The target was a glutaredoxin family protein from Bacillus, one of a group of small redox proteins. The binding site combined an acidic loop, neighbouring aromatic side chains and a largely hydrophobic patch.

Target sequence: MLVVLYSDDNCFYCQKQKEWFDAQNVEFDERDISKEKNLKEVQQLGAIGVPFTVIYKEYETIKISGLNYKKLKKHLGLV

The starting binder was an antibody Fv: VH: QVQLVQSGPEVKKPGTSMKISCKASGFTFTKYRVQWVRQARGQRLEWIGWIKIDSGLTNYAQKFQERVTITRDMSTSTAYMELSSLRSEDTAVYYCAALFFKGQIYDYWGQGTLVTVSS VL: DIQMTQSPSSLSASVGDRVTITCRASQSDDNYLNWYQQKPGRAPKLLIYAADKLQSGVPSRFSGSGSGTDFTLTISSLQPEDFATYYCQQDLLFQSTFGQGTKLEIK

Here is the predicted structure of the unmutated complex.
């Protein structure tokens, strides 16, 4: 399972998302949208903003907009 | 003293372009995202787009995508917004705003620039 | 794009009154909502960010609440300087939409 977080270094909600992942002991790959490659990627994924989380599982890919802790817990197997 | 100072009011003819400057002082300009917002008389605020000052990367509202260009000059701490193919419905007050987050939100606004488009 | 609808469009109130203004987003994704105050001839001023966080330097009589699609700005005891137009904003980095505004007037 691979967790990718698209973020911006100048974003309140992105800081909160990273704090939440750390508190849940979730490892993630951070992709900063200040880099043009990452900005294009997140927009091609259909995001309307950041934070934007993509969870790559064996048979599915889950896209989560914002601080949706309910969806994050569900798809990360956290209770 | 922290401030954003915008260029003065403009009167333009339809079909021309306008360009507004937004000069920052009293803070580290390169750390901010600068956005542009306009307000026609008696109407709601309307978001135009932003520029990240350090990278120069921009993002524009779909409505303005074909007509707007946002730029910056880091040596003068100035952001610019250019709108082309002006129409009467572009008559509005245009604002720049600088946004930065580090532990708290820093949100500074320019005084606004009235642009009047008339024949 | 997300549509933001404010209610009421205008409101008359007296100094000392408790005032509530509502904002509804057309989509129920995690909506991070800001509230702005604007006086005539002035730029907007940020009051509330992230739905319920009070901006530095803003009086504690202002508060925000809500989640999902429904958000509220409350002024607990109206002061003379609070007569202004209030806007909600959904700011999602690649999309930003303001409500139509609520004009708060002296009764």

Every structure and binding effect described here was predicted by computation, not measured. Numbering runs sequentially along each chain. Binder residues are marked VH or VL, and unmarked residues are the target's. A script made each mutant from the incumbent, the best design so far.

## VL L93I

VL L93, in CDR-L3, rested against I33 and V50. Swapping it for isoleucine was predicted to be neutral, and the starting design stayed. Isoleucine kept V50 and exchanged I33 for C11, apparently an even trade.

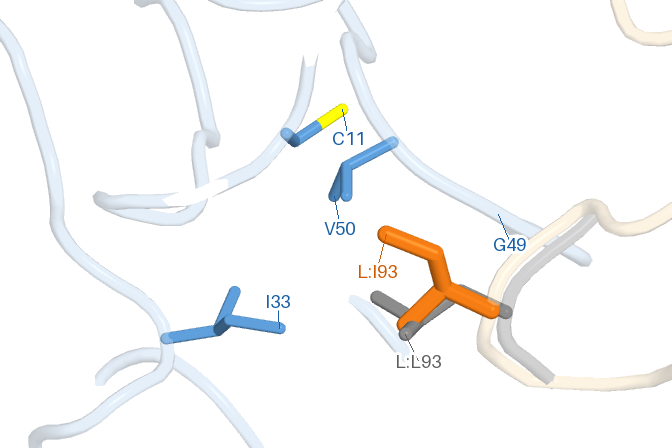
VL L93I near C11, I33, G49 and V50, with the old side chain gray, the new one orange and target residues blue. Only one of the repeated predictions is pictured each time, with dashes for its possible hydrogen bonds; the text follows the consensus of the predictions, so the two can differ.

## VH L99T

VH L99, in CDR-H3, made a backbone hydrogen bond to N10. With threonine, the modelled interface improved greatly, and this mutant became the incumbent. Threonine had no steady target contact, but VH R33 gained a salt bridge to D8, suggesting an indirect effect on loop positioning.

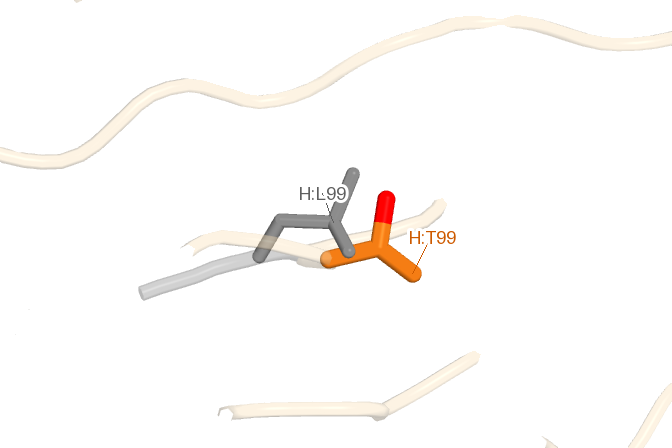
VH L99T, with no target residue close enough to draw.

## VH K102P

VH K102 only grazed N10. Proline here was predicted to be severely damaging and was dropped. It held no steady contact, and VH F100 lost N10. Proline's rigid backbone may have distorted CDR-H3.

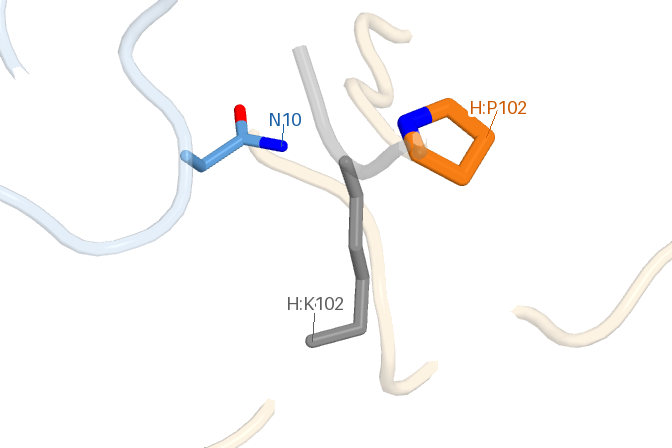
VH K102P beside N10.

## VL Y32D

VL Y32, in CDR-L1, touched Y13, V50 and G66 and hydrogen-bonded to the V50 backbone. Aspartate made the modelled interaction much weaker, so the incumbent stayed. The new residue reached only Y13, and a negative charge was probably costly in these rather nonpolar surroundings.

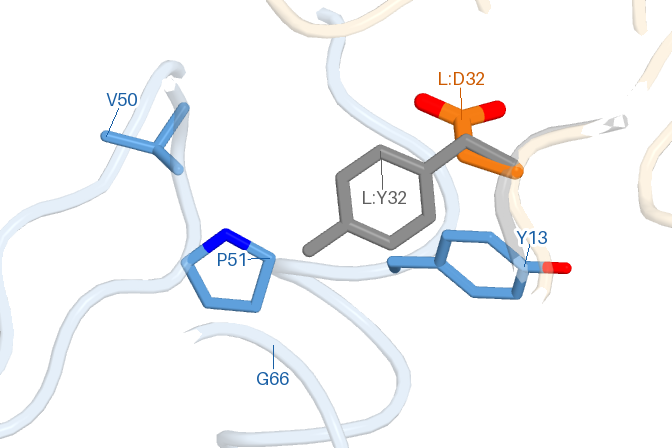
VL Y32D among Y13, V50, P51 and G66.

## VH Y32E

VH Y32, in CDR-H1, scarcely reached N10. The modelled interface deteriorated sharply with glutamate, which was discarded. It too only brushed N10, while VH R33 lost its salt bridge and VH F101 lost a backbone bond to N10. Tyrosine may have been bracing these loops.

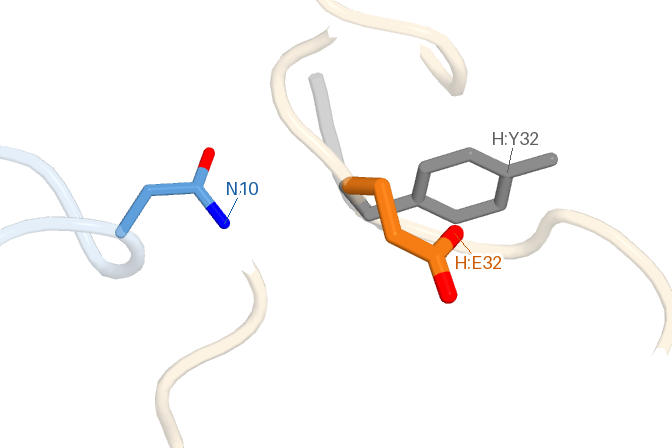
VH Y32E beside N10.

## VH Y32N and VL F94W

This mutant changed VH Y32, near N10, along with VL F94, which lay against L39, V42, Q43, I48 and G49 and bonded backbone to backbone with I48. The pair was predicted to be highly deleterious and was dropped. No reliable binding arrangement emerged. Tryptophan may have been too bulky, but either swap could have been responsible.

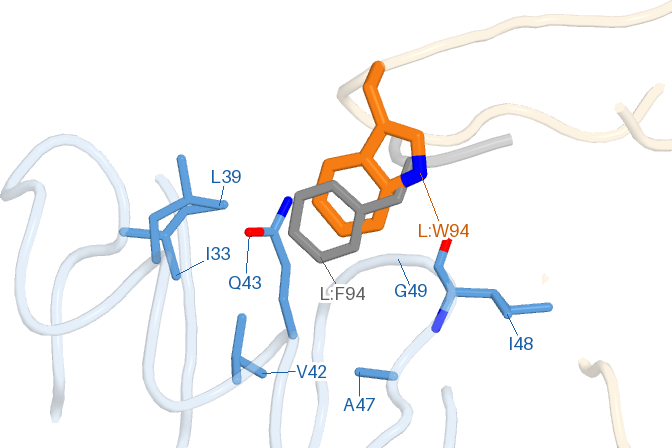
VL F94W with L39, V42, Q43, I48 and G49.

## VH L57F and VL F94Y

VH L57, in CDR-H2, lay along S34, K35 and E36, while VL F94 covered the patch around I48. After both swaps the modelled interaction got far weaker, and neither was kept. The binder could not be placed with confidence, leaving it unclear whether the new ring or the added hydroxyl mattered.

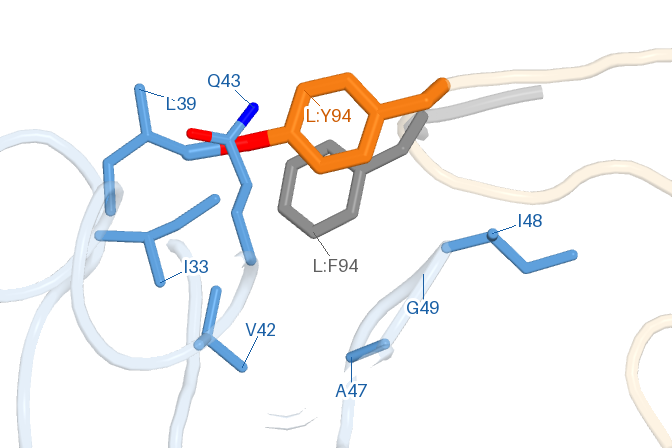
VL F94Y with L39, V42, Q43, I48 and G49.

## VH L57K

Here VH L57, against S34, K35 and E36, alone became lysine. The swap was predicted to be very damaging and was discarded. Lysine skimmed S34 without pairing with E36, and contacts shifted elsewhere, with VH F101 losing C11. Leucine's compact shape probably helped seat the binder.

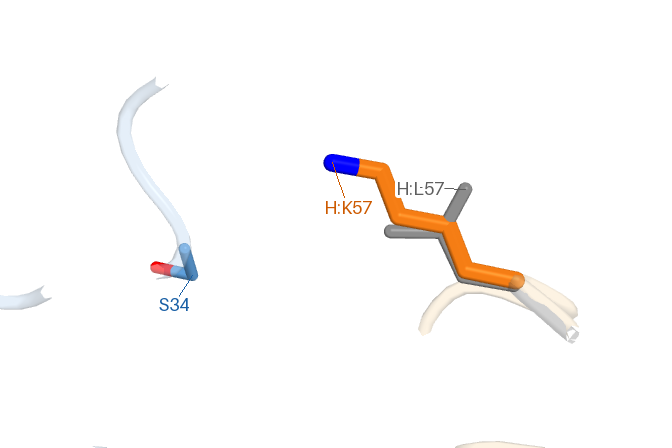
VH L57K near S34, with the old binder laid onto the new pose.

## VL F94N

Asparagine replaced VL F94, whose contacts included L39, V42 and I48. The modelled interface deteriorated badly, leaving the incumbent in place. There was no dependable complex to inspect, but a small polar amide was presumably a poor match for those greasy side chains.

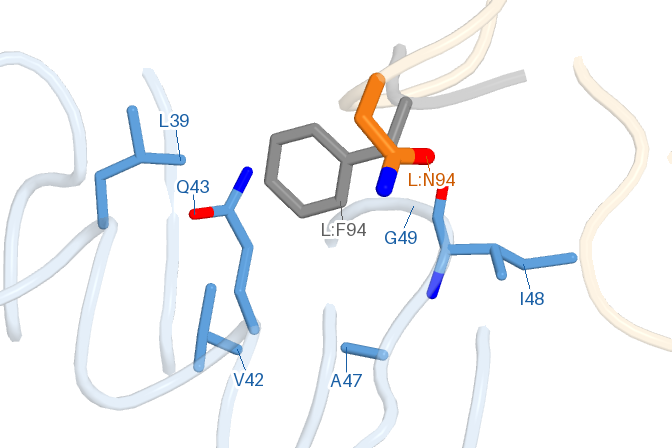
VL F94N with L39, V42, Q43, I48 and G49.

## VH L57K and VH F101V

Lysine returned at VH L57, beside S34 to E36, with valine replacing VH F101, which contacted C11, F12 and Q15 and hydrogen-bonded to N10. Predicted to be strongly deleterious, the pair was dropped. The binder's placement was uncertain, and since lysine had already fared badly alone, valine's share was unknown.

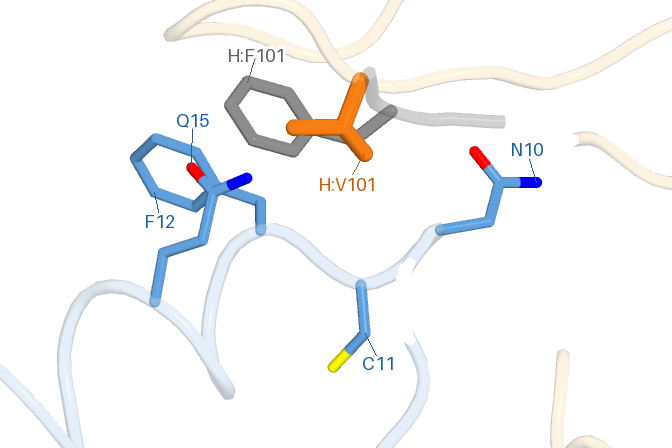
VH F101V with N10, C11, F12 and Q15.

## VL K53V and VL L92S

VL K53, in CDR-L2, leaned on F12, while VL L92 touched I48 and shared a backbone bond with G49. The modelled interaction got weaker, and the incumbent held. Serine hydrogen-bonded to the I48 and V50 backbones, but valine had no lasting contact. Reduced cover for F12 may have contributed, though neither swap was isolated.

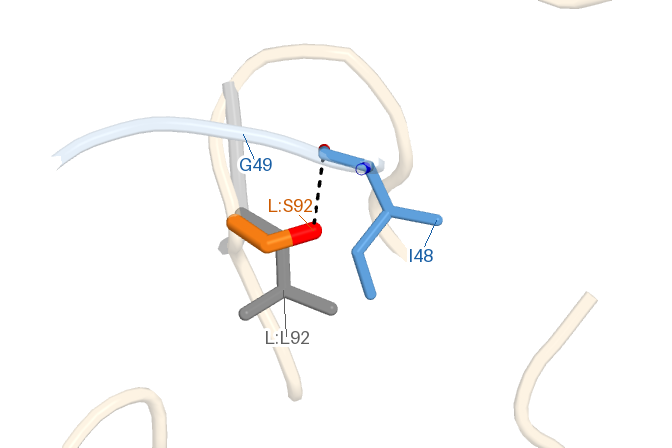
VL L92S beside I48 and G49.

## VL Y32Q and VL F94L

Two aromatics changed together: VL Y32, against Y13, V50 and G66, and VL F94, on the hydrophobic patch. This mutant was predicted to be advantageous and became the incumbent, retaining VH L99T.

Glutamine kept Y13, and leucine kept I48 and G49. VL I2 now reached I48, and the backbone bond from VL L92 moved from G49 to V50. Smaller, uncharged side chains may have let VL settle more comfortably, but the credit belonged to the pair.

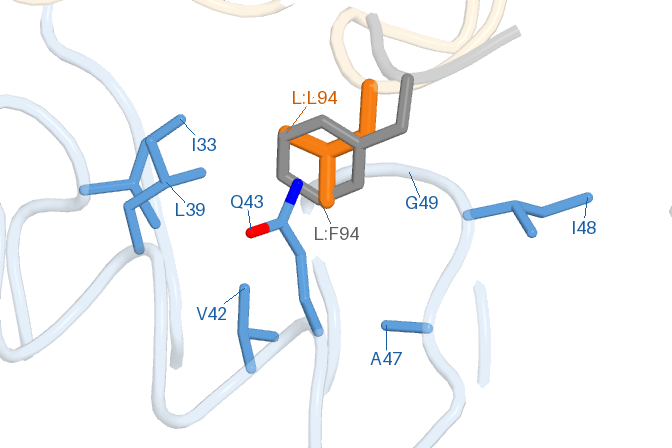
VL F94L with L39, V42, Q43, I48 and G49.

## VH R33F and VL L93I

VH R33 formed a salt bridge with D8, and VL L93 touched D8, I33 and V50. The swaps were predicted to be tolerated, without gain, and were not kept. Phenylalanine met N10, while isoleucine met C11 and V50. This packing perhaps offset the loss of that bridge and of the one between VH K52 and D9.

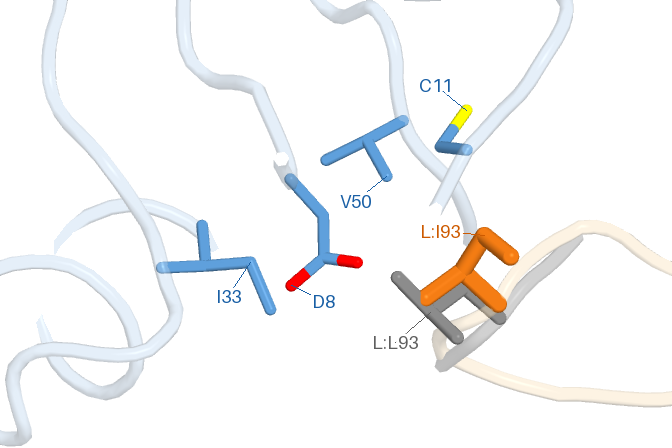
VL L93I with D8, C11, I33 and V50.

## VL D30I and VL N31Y

In CDR-L1, VL D30 touched L67 and VL N31 brushed Y13. The modelled interface scarcely changed in quality, so the incumbent stayed. Isoleucine added N68 and a backbone bond to L67, and tyrosine spread over G49, V50, S65 and G66. The contacts did not explain why this brought no advantage.

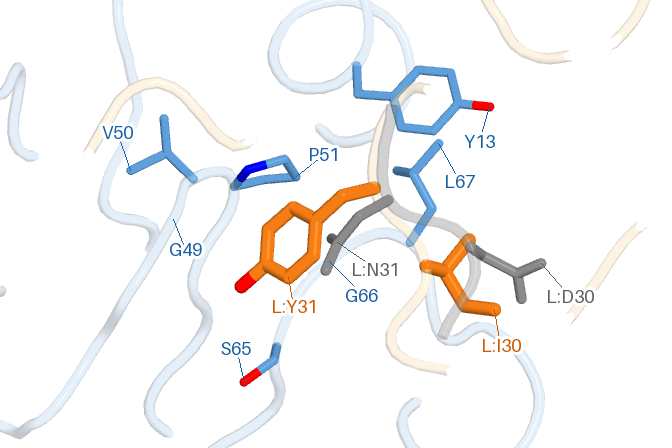
VL D30I and VL N31Y with Y13, G49, V50, S65, G66 and L67.

## VH N59Y

VH N59, in CDR-H2, hydrogen-bonded to Q43. Tyrosine was predicted to be neutral and was not adopted. It lay against L39 and Q43, probably replacing the hydrogen bond with packing of similar worth.

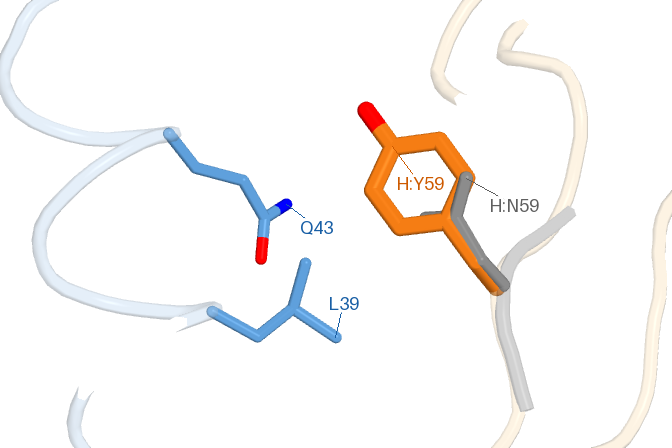
VH N59Y beside L39 and Q43.

## VH K52N

VH K52, in CDR-H2, formed salt bridges with D8 and D9 and hydrogen-bonded to S34. With asparagine the modelled interaction was about as strong, and the incumbent remained. The new residue merely grazed S34. The bridges may have added little, as often happens when water competes for charged groups.

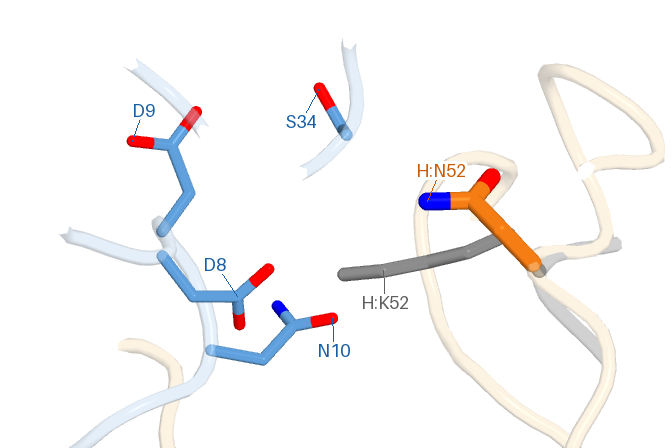
VH K52N with D8, D9, N10 and S34.

## VL D30Y

VL D30, resting on L67, became tyrosine. The swap was predicted to be tolerated but no better, and was left behind. Tyrosine contacted I48, G49, S65 and G66 and hydrogen-bonded to the G49 backbone, suggesting that this loop had several comparable ways to sit.

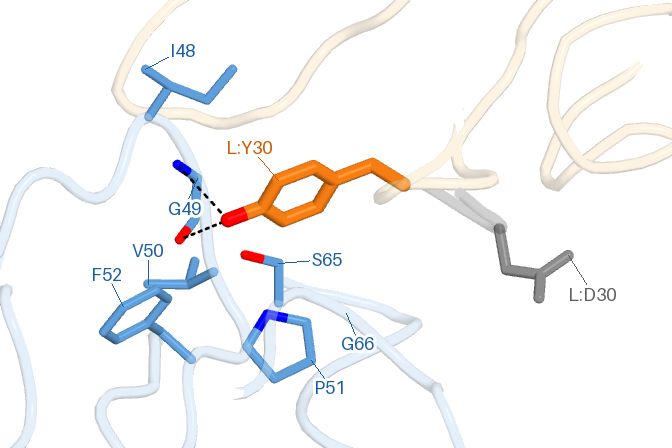
VL D30Y near I48, G49, S65 and G66, with the old binder laid onto the new pose.

## VH R33F and VL D30I

This mutant replaced VH R33, paired with D8, and VL D30, against L67. The modelled interface deteriorated steeply, and both swaps were dropped. Phenylalanine touched D8, isoleucine touched S65, and VH K52 lost its bridge to D9. Each swap had been tolerated with another partner, and the contacts offered no clear reason for the difference.

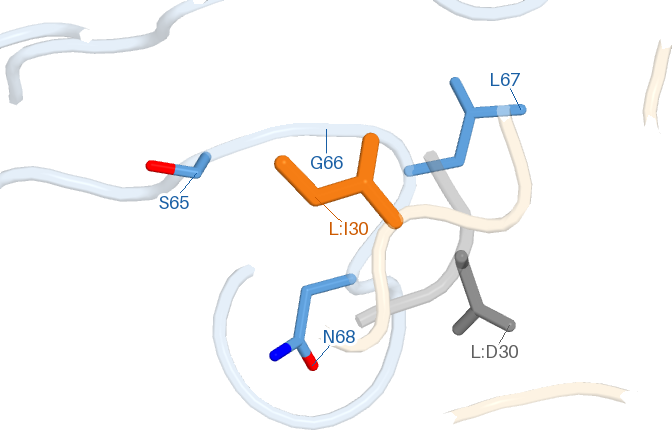
VL D30I with S65, G66, L67 and N68.

## The resulting design

The best design carried VH L99T, VL Y32Q and VL F94L, and its modelled interface was confidently placed and far better than the starting one.

Final sequence: VH: QVQLVQSGPEVKKPGTSMKISCKASGFTFTKYRVQWVRQARGQRLEWIGWIKIDSGLTNYAQKFQERVTITRDMSTSTAYMELSSLRSEDTAVYYCAATFFKGQIYDYWGQGTLVTVSS VL: DIQMTQSPSSLSASVGDRVTITCRASQSDDNQLNWYQQKPGRAPKLLIYAADKLQSGVPSRFSGSGSGTDFTLTISSLQPEDFATYYCQQDLLLQSTFGQGTKLEIK

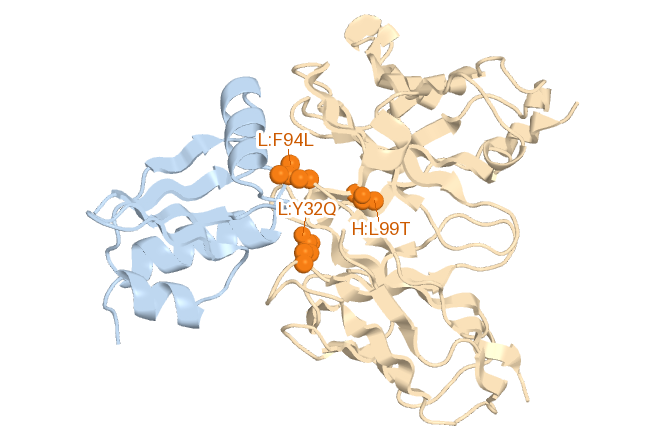
The whole final complex, with the target pale blue, the binder pale orange and side chains that differ from the start as orange spheres.

## What this target wants

The predictions favored a binder that covers the target's nonpolar surface and hydrogen-bonds to its exposed backbone. VL L92, VL L93 and VL L94 covered the region around I33, I48 and V50, with backbone bonds from VL L92 and VL Q95. VH F101 bonded to N10 and surrounded F12 together with VL Y49, VL A50 and VL K53. VH R33 and VH K52 faced the acidic loop, although each could be replaced in some setting.

The preferred side chains were threonine at VH 99, leucine at VH 57, a hydrophobic residue at VL 94 and an uncharged one at VL 32, with leucine and glutamine the best pair tried at those last two positions. VH 59 and VL 93 allowed some latitude.

The predictions argued against aspartate at VL 32, glutamate at VH 32, lysine at VH 57, asparagine at VL 94 and proline at VH 102. They also favored caution with loop residues that hardly touch the target, and with new combinations of previously tolerated swaps.